Substitutions in a nanobody against a Caldisphaera metallopeptidase

The target was a metallopeptidase from Caldisphaera sp., or possibly one domain of it: MIKYQKDIKLENLVRCVILSLNMDYIKQDNVFIIRSFNTKTKAVARIYSIPSAIRYVMKIEPIYVIEIISEKFDKLTYDEKVKVIIHELLHIPIGFTGGLRPHGDKVNERIVNKLFKKINLENCIY

Its binding site spanned helices and loops, mixing hydrophobic side chains with lysines, arginines and a polar asparagine-aspartate pair.

The starting binder was a 113-residue nanobody: DVQLQASGGGSVQAGGSLRLSCVASQNLEMFPNEGWYRQVPGSQRERVALILADFIDYAGSVEGRFTISRDNAKNSIYLQMNNLKPEDSAVYYCRAAQIKDYWGQGTQVTVSS

Structure prediction before any mutation:
């Protein structure tokens, strides 16, 4: 059975990455970070949003949930973990619309690596 | 510290074009985040265009009409604004950022009907 947990250290790392890349278009109170356990997937992380029709009916703002697959993520080096986080954050459009930017020319390993080379993580503790 | 010098604003009729320039005092390649913002008096500054490394994104209201670019050799970013509308009238600010934000002084764009 899949188990979900909050992890304050992981949450702090994600928010530190957002700040260090100055992704000021991300409404951080509307981005939730969770861990999962016993997940049957090859993914290391996933990002979710709520379809616009549901948000309309429920009268809620756009939100995003970043799920970290613990068994795969915890085996990564610090640098690899940061790159996974950057990758998931790149799915969030600058309008913070509740949509997801697909993989392709805007969300890919080359862009993630270039951002990783530019990021200053000296104050990001994990 | 980094200084940003914005230029290229002016007055133009609707449908016209302008090109904004922003020259940095240091190498812009060291910044993960560069962009253009605009502000109408009494309103919050709004994002117009963003570069995160090679990743480029635009506000929906300007997509297809505006193009952001960077020339690393000149330590400059540009905003090509085509098919301008009266609602594009604002002070435009360039930005370079990592942990700390650096802003240009702004350049006025005025689009008349």

Numbering ran sequentially along each chain, without an antibody scheme. All substitutions were in the binder, mostly in its binding loops, CDR1 to CDR3. Structures and binding effects alike were computed rather than measured.

1. E29W, M30W and N33L altered CDR1. E29's backbone had hydrogen-bonded to target K118, which M30 grazed, and N33 had bonded to the backbone of target L21 and N22. The mutant greatly underperformed the start in silico. No reliable binding pose emerged, perhaps because leucine could not replace N33's bonds or the tryptophans were too bulky.

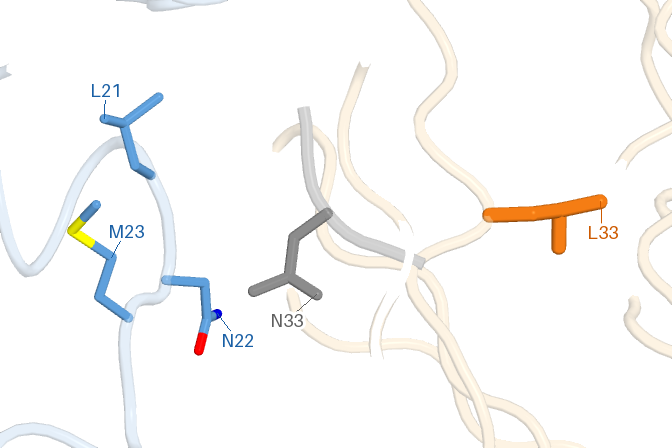
N33L overlaid on the earlier pose near target L21, N22 and M23, with the old side chain gray, the new one orange and target residues blue. Each close-up shows one of several predicted models, with close polar atoms joined by dashes; the text goes by what most predictions agree on, which may be fewer bonds.

2. F31Y, F55L and Q98L touched all three loops. F55 had rested against target L90, R101 and K106, while F31 and Q98 made backbone hydrogen bonds to target K118 and N22, respectively. The modelled interaction got stronger, making this the running best. L55 met target R101, K106 and I111, L98 kept its backbone bond, and Y31 had no stable contact. No single substitution could be credited.

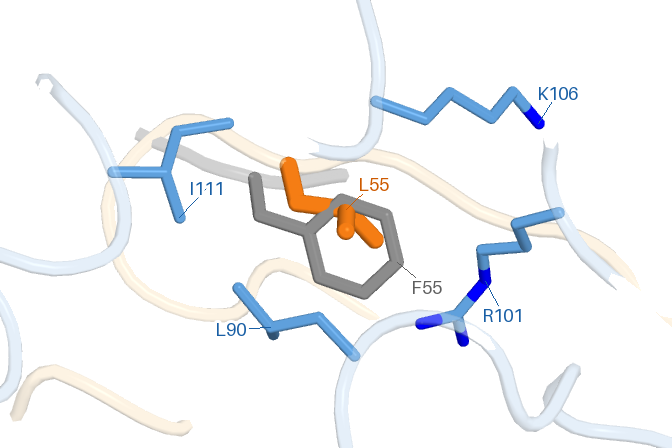
F55L beside target L90, R101, K106 and I111.

3. L50M, L55F and I56H changed CDR2, where L50 had lain against target Y25 and I94, L55 against target R101, K106 and I111, and I56 grazed target K106. The modelled interaction became far weaker. With no dependable pose, the cause remained unclear.

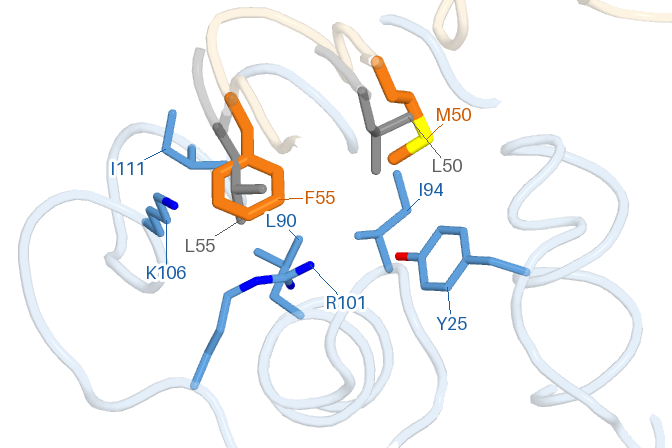
L55F and L50M near target Y25, I94, R101 and K106.

4. N33L and D101E replaced hydrogen-bond partners of target N22, with N33 also bonding to target L21. This mutant fell far behind the running best in silico and could not be placed reliably. A second loss involving N33L suggested that its polar amide mattered, though neither mutant isolated it.

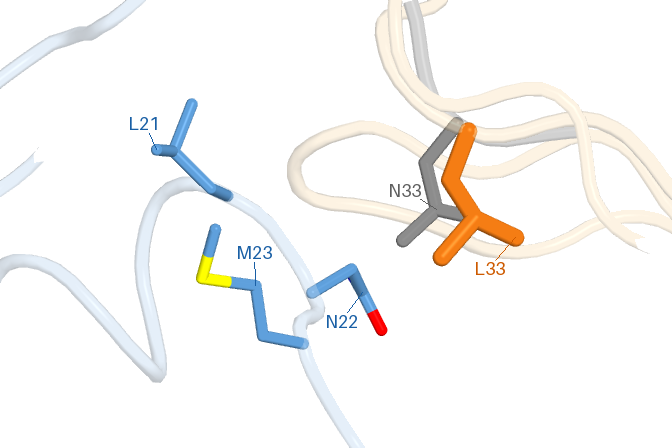
N33L beside target L21, N22 and M23.

5. D57I, Y58W and R95L came together. D57 had formed salt bridges with target R101 and K106 and bonded to target I94, which Y58 brushed; R95 had engaged target N22 and D24. The modelled interaction weakened sharply. No convincing pose remained, plausibly because complementary charges were gone.

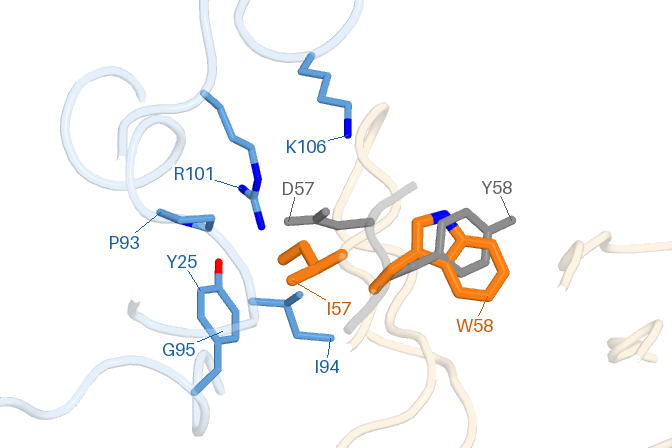
D57I and Y58W overlaid on the earlier pose near target I94, R101 and K106.

6. P32E, L55G and R95Y replaced a proline touching target K118, a leucine touching target R101, K106 and I111, and the arginine paired with target D24. The mutant underperformed badly in silico. Its placement was uncertain, and lost packing or the lost salt bridge could have been responsible.

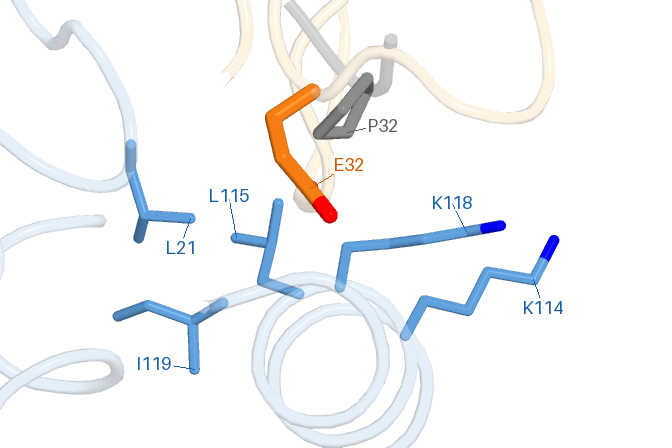
P32E overlaid on the earlier pose near target L21, L115 and K118.

7. E29Q, L55K and R95T changed residues contacting target K118, R101 and D24, respectively. The modelled interaction got much weaker, with no settled pose. Lysine may have been repelled by the basic surface, and R95's salt bridge was again unavailable.

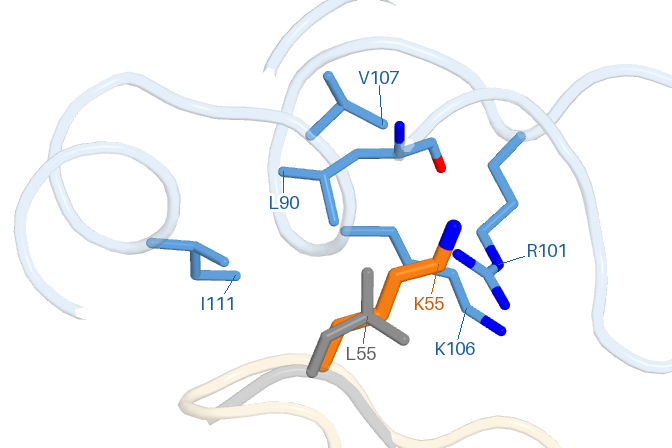
L55K overlaid on the earlier pose near target R101, K106 and I111.

8. P32R and I99L altered the proline against target K118 and an isoleucine whose backbone bonded to target N22. The mutant underperformed in silico. R32 bonded to the backbone of target S20 and K118 and touched target L21, but binder positions 95, 98 and 99 lost their bonds to target N22. Those losses apparently outweighed the gains.

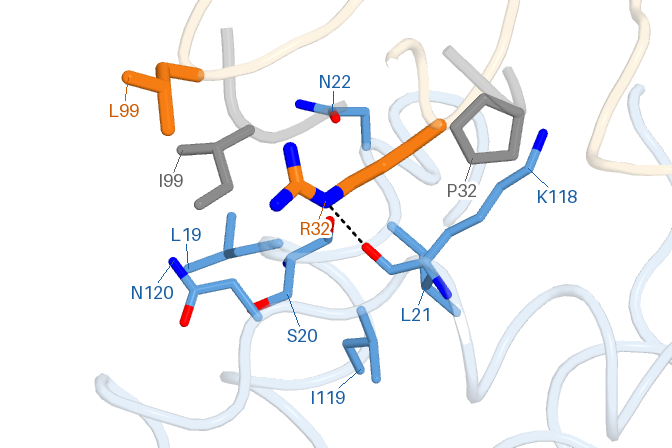
P32R and I99L near target S20, L21, N22 and K118.

9. A53E and I99R replaced an alanine against target K114 and L115 and the isoleucine bonded to target N22. This mutant outperformed the running best in silico and succeeded it. E53 kept those contacts and added a salt bridge to target K118, while R99 reached target N120. Charge matching probably helped, although the substitutions were not tested separately.

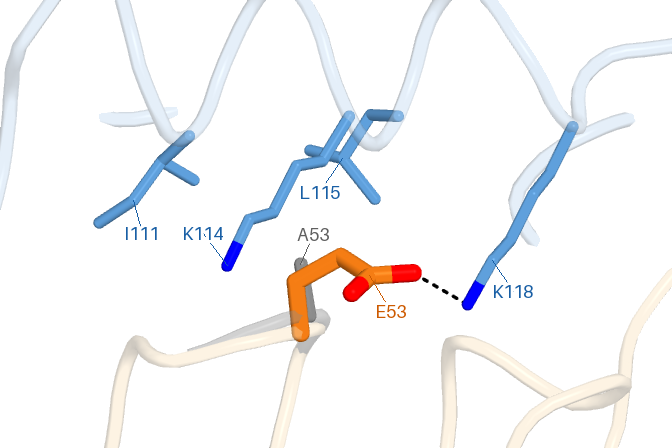
A53E beside target I111, K114, L115 and K118.

10. D54Y, A97L and D101Q followed. D54 had formed salt bridges with target R110 and K114, while A97 and D101 contacted target N22. The modelled interaction was far weaker, and no trustworthy pose emerged. Lost charge pairing or crowding around target N22 could have explained it.

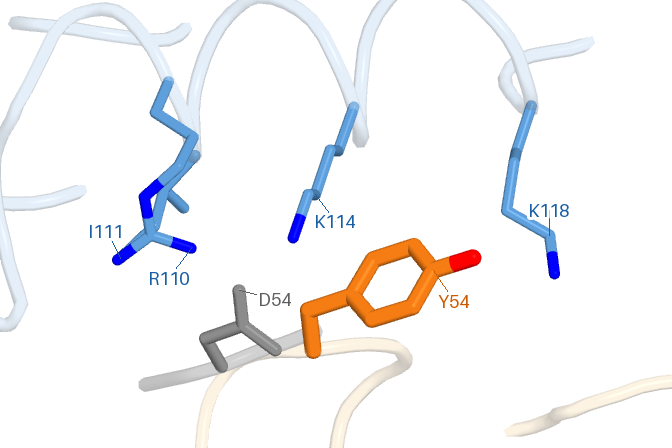
D54Y near target R110, I111 and K114.

11. N33S, L52Y and L55I changed the asparagine bonded to target L21 and N22, the leucine on target L115, and the leucine on target R101 and K106. In silico, the mutant underperformed heavily. It lacked a reliable pose, possibly because serine was too short to preserve N33's bonds.

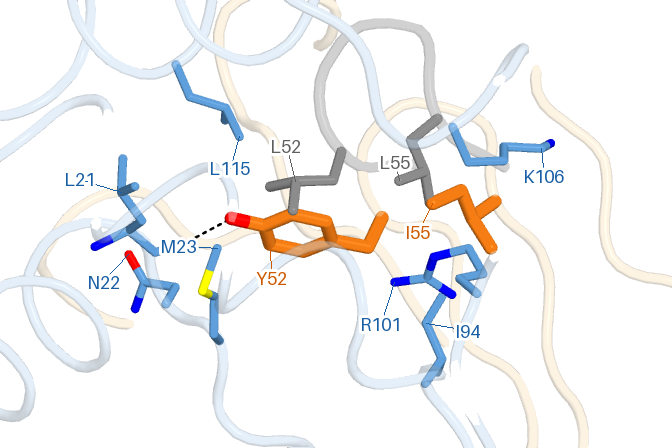
L52Y and L55I near target M23, R101, K106 and L115.

12. L52Y and L55F replaced the same leucines, again starting from contacts with target L115, R101 and K106. The modelled interaction strengthened, and both substitutions were carried forward. Y52 bonded to the backbone of target L21 and nestled among target M23, Y25, I94 and L115; F55 added target I94. The rings probably filled the site better, suggesting that mutant 11 had suffered from N33S or L55I.

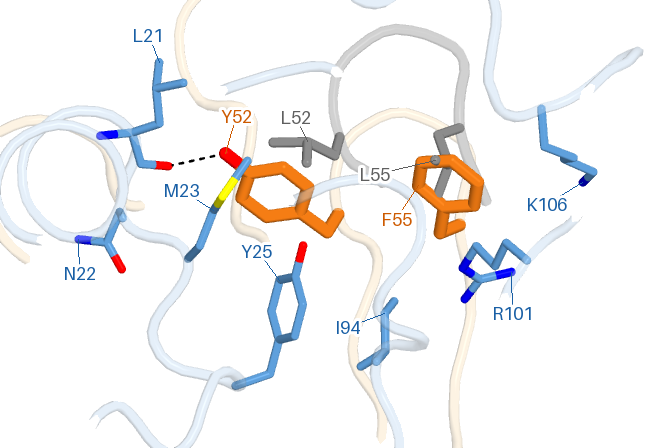
L52Y and L55F near target L21, M23, Y25, I94 and R101.

13. Y52W, D54N and L98E altered that nestled tyrosine, an aspartate now grazing target K106 and R110, and a leucine contacting target L21 and N22. The mutant greatly underperformed in silico. W52 gained contacts, but N54 had no stable partner, E98 only brushed target N22, and binder E53 lost its salt bridge to target K114. Losses around the larger ring may have exceeded any benefit.

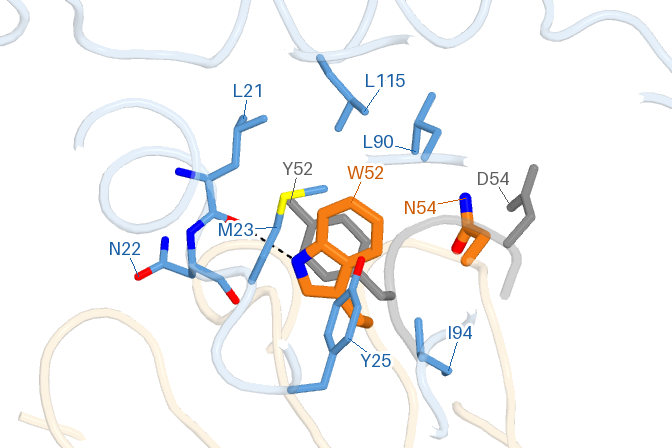
Y52W and D54N with target M23, Y25, L90, I94 and L115.

14. Y52V, A97L and R99T changed the tyrosine against target M23 and Y25, an alanine grazing target N22, and an arginine bonded to target K118's backbone. The modelled interaction weakened greatly, leaving no credible pose. Valine may have left a gap, or L97 may have crowded the interface.

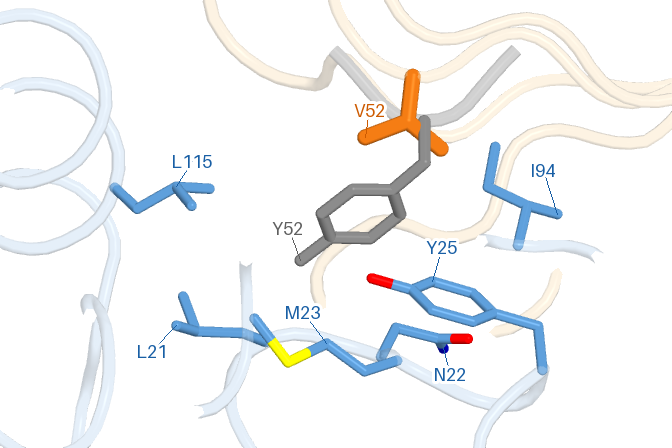
Y52V overlaid on the earlier pose near target M23, Y25, I94 and L115.

15. E29D, E34Q and D54E were conservative substitutions. E29's backbone had bonded to target K118, E34 had no stable contact, and D54 grazed target K106 and R110. The mutant outperformed in silico and became the running best. D29 added a salt bridge to target K114, while E54 paired with target R110 and touched target I111. Adjusted side-chain lengths probably positioned the charges better.

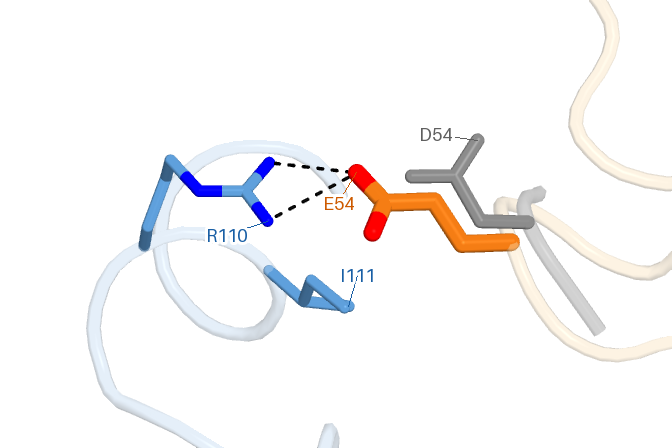
D54E beside target R110 and I111.

16. P32W and F55Q replaced a proline now on target L115 and a ring against target I94, R101, K106, V107 and I111. The modelled interaction got much weaker. W32 touched target K118, and Q55 hydrogen-bonded to target R101 but lost target V107 and I111. Binder D29 also lost its bonds, suggesting a disturbed CDR1 alongside poorer packing.

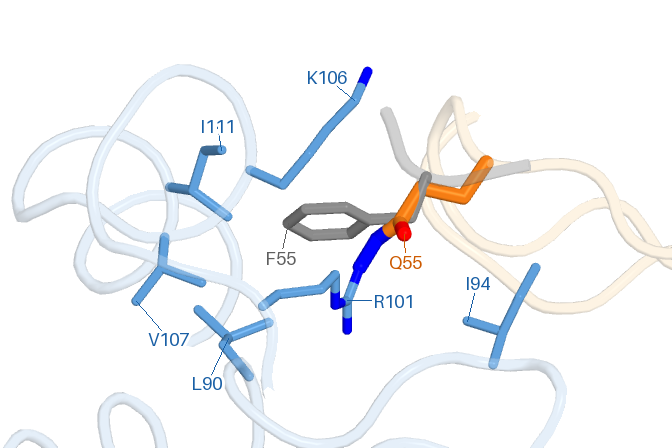
F55Q near target I94, R101, K106, V107 and I111.

17. N33A, Y52R and F55Q changed the asparagine now bonded to target N22 and D24 and both rings touching target I94. The mutant underperformed by a wide margin in silico. No dependable pose emerged, plausibly because hydrogen bonds and aromatic packing were removed together.

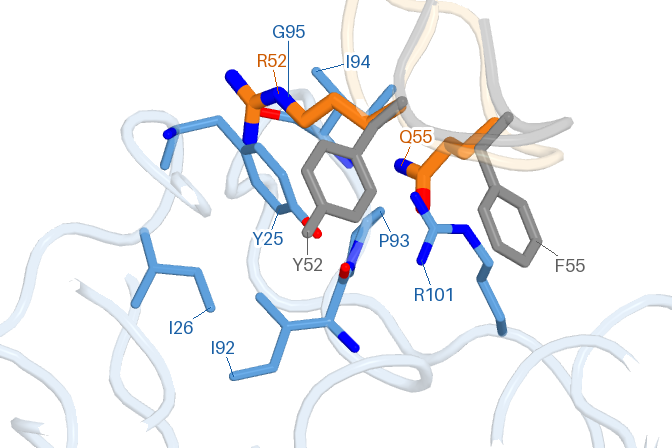
Y52R and F55Q overlaid on the earlier pose near target Y25, I94 and R101.

Mutant 15 was the overall best, far outperforming the start in silico with a confidently predicted interface. It carried E29D, F31Y, E34Q, L52Y, A53E, D54E, Q98L and I99R, with F55 restored.

Its sequence was: DVQLQASGGGSVQAGGSLRLSCVASQNLDMYPNQGWYRQVPGSQRERVALIYEEFIDYAGSVEGRFTISRDNAKNSIYLQMNNLKPEDSAVYYCRAALRKDYWGQGTQVTVSS

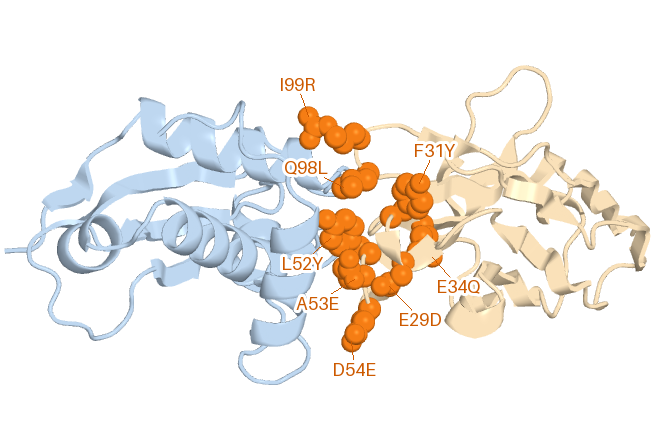
The final complex, with the target pale blue, the binder pale orange and side chains differing from the start as orange spheres.

The predictions favored a hydrophobic CDR2 center, with binder L50, Y52 and F55 covering target M23, Y25, I94, V107 and L115. Around it, they favored acidic side chains at binder positions 29, 53 and 54, facing target R110, K114 and K118. Target N22 and D24 were served by the binder's N33 amide, R95 charge and L98 backbone. Mutants that replaced binder P32, N33 or R95, neutralized position 54, enlarged A97, or put glycine or a polar residue at 55 all underperformed in silico. These looked like changes to avoid, though each was tested only alongside other substitutions.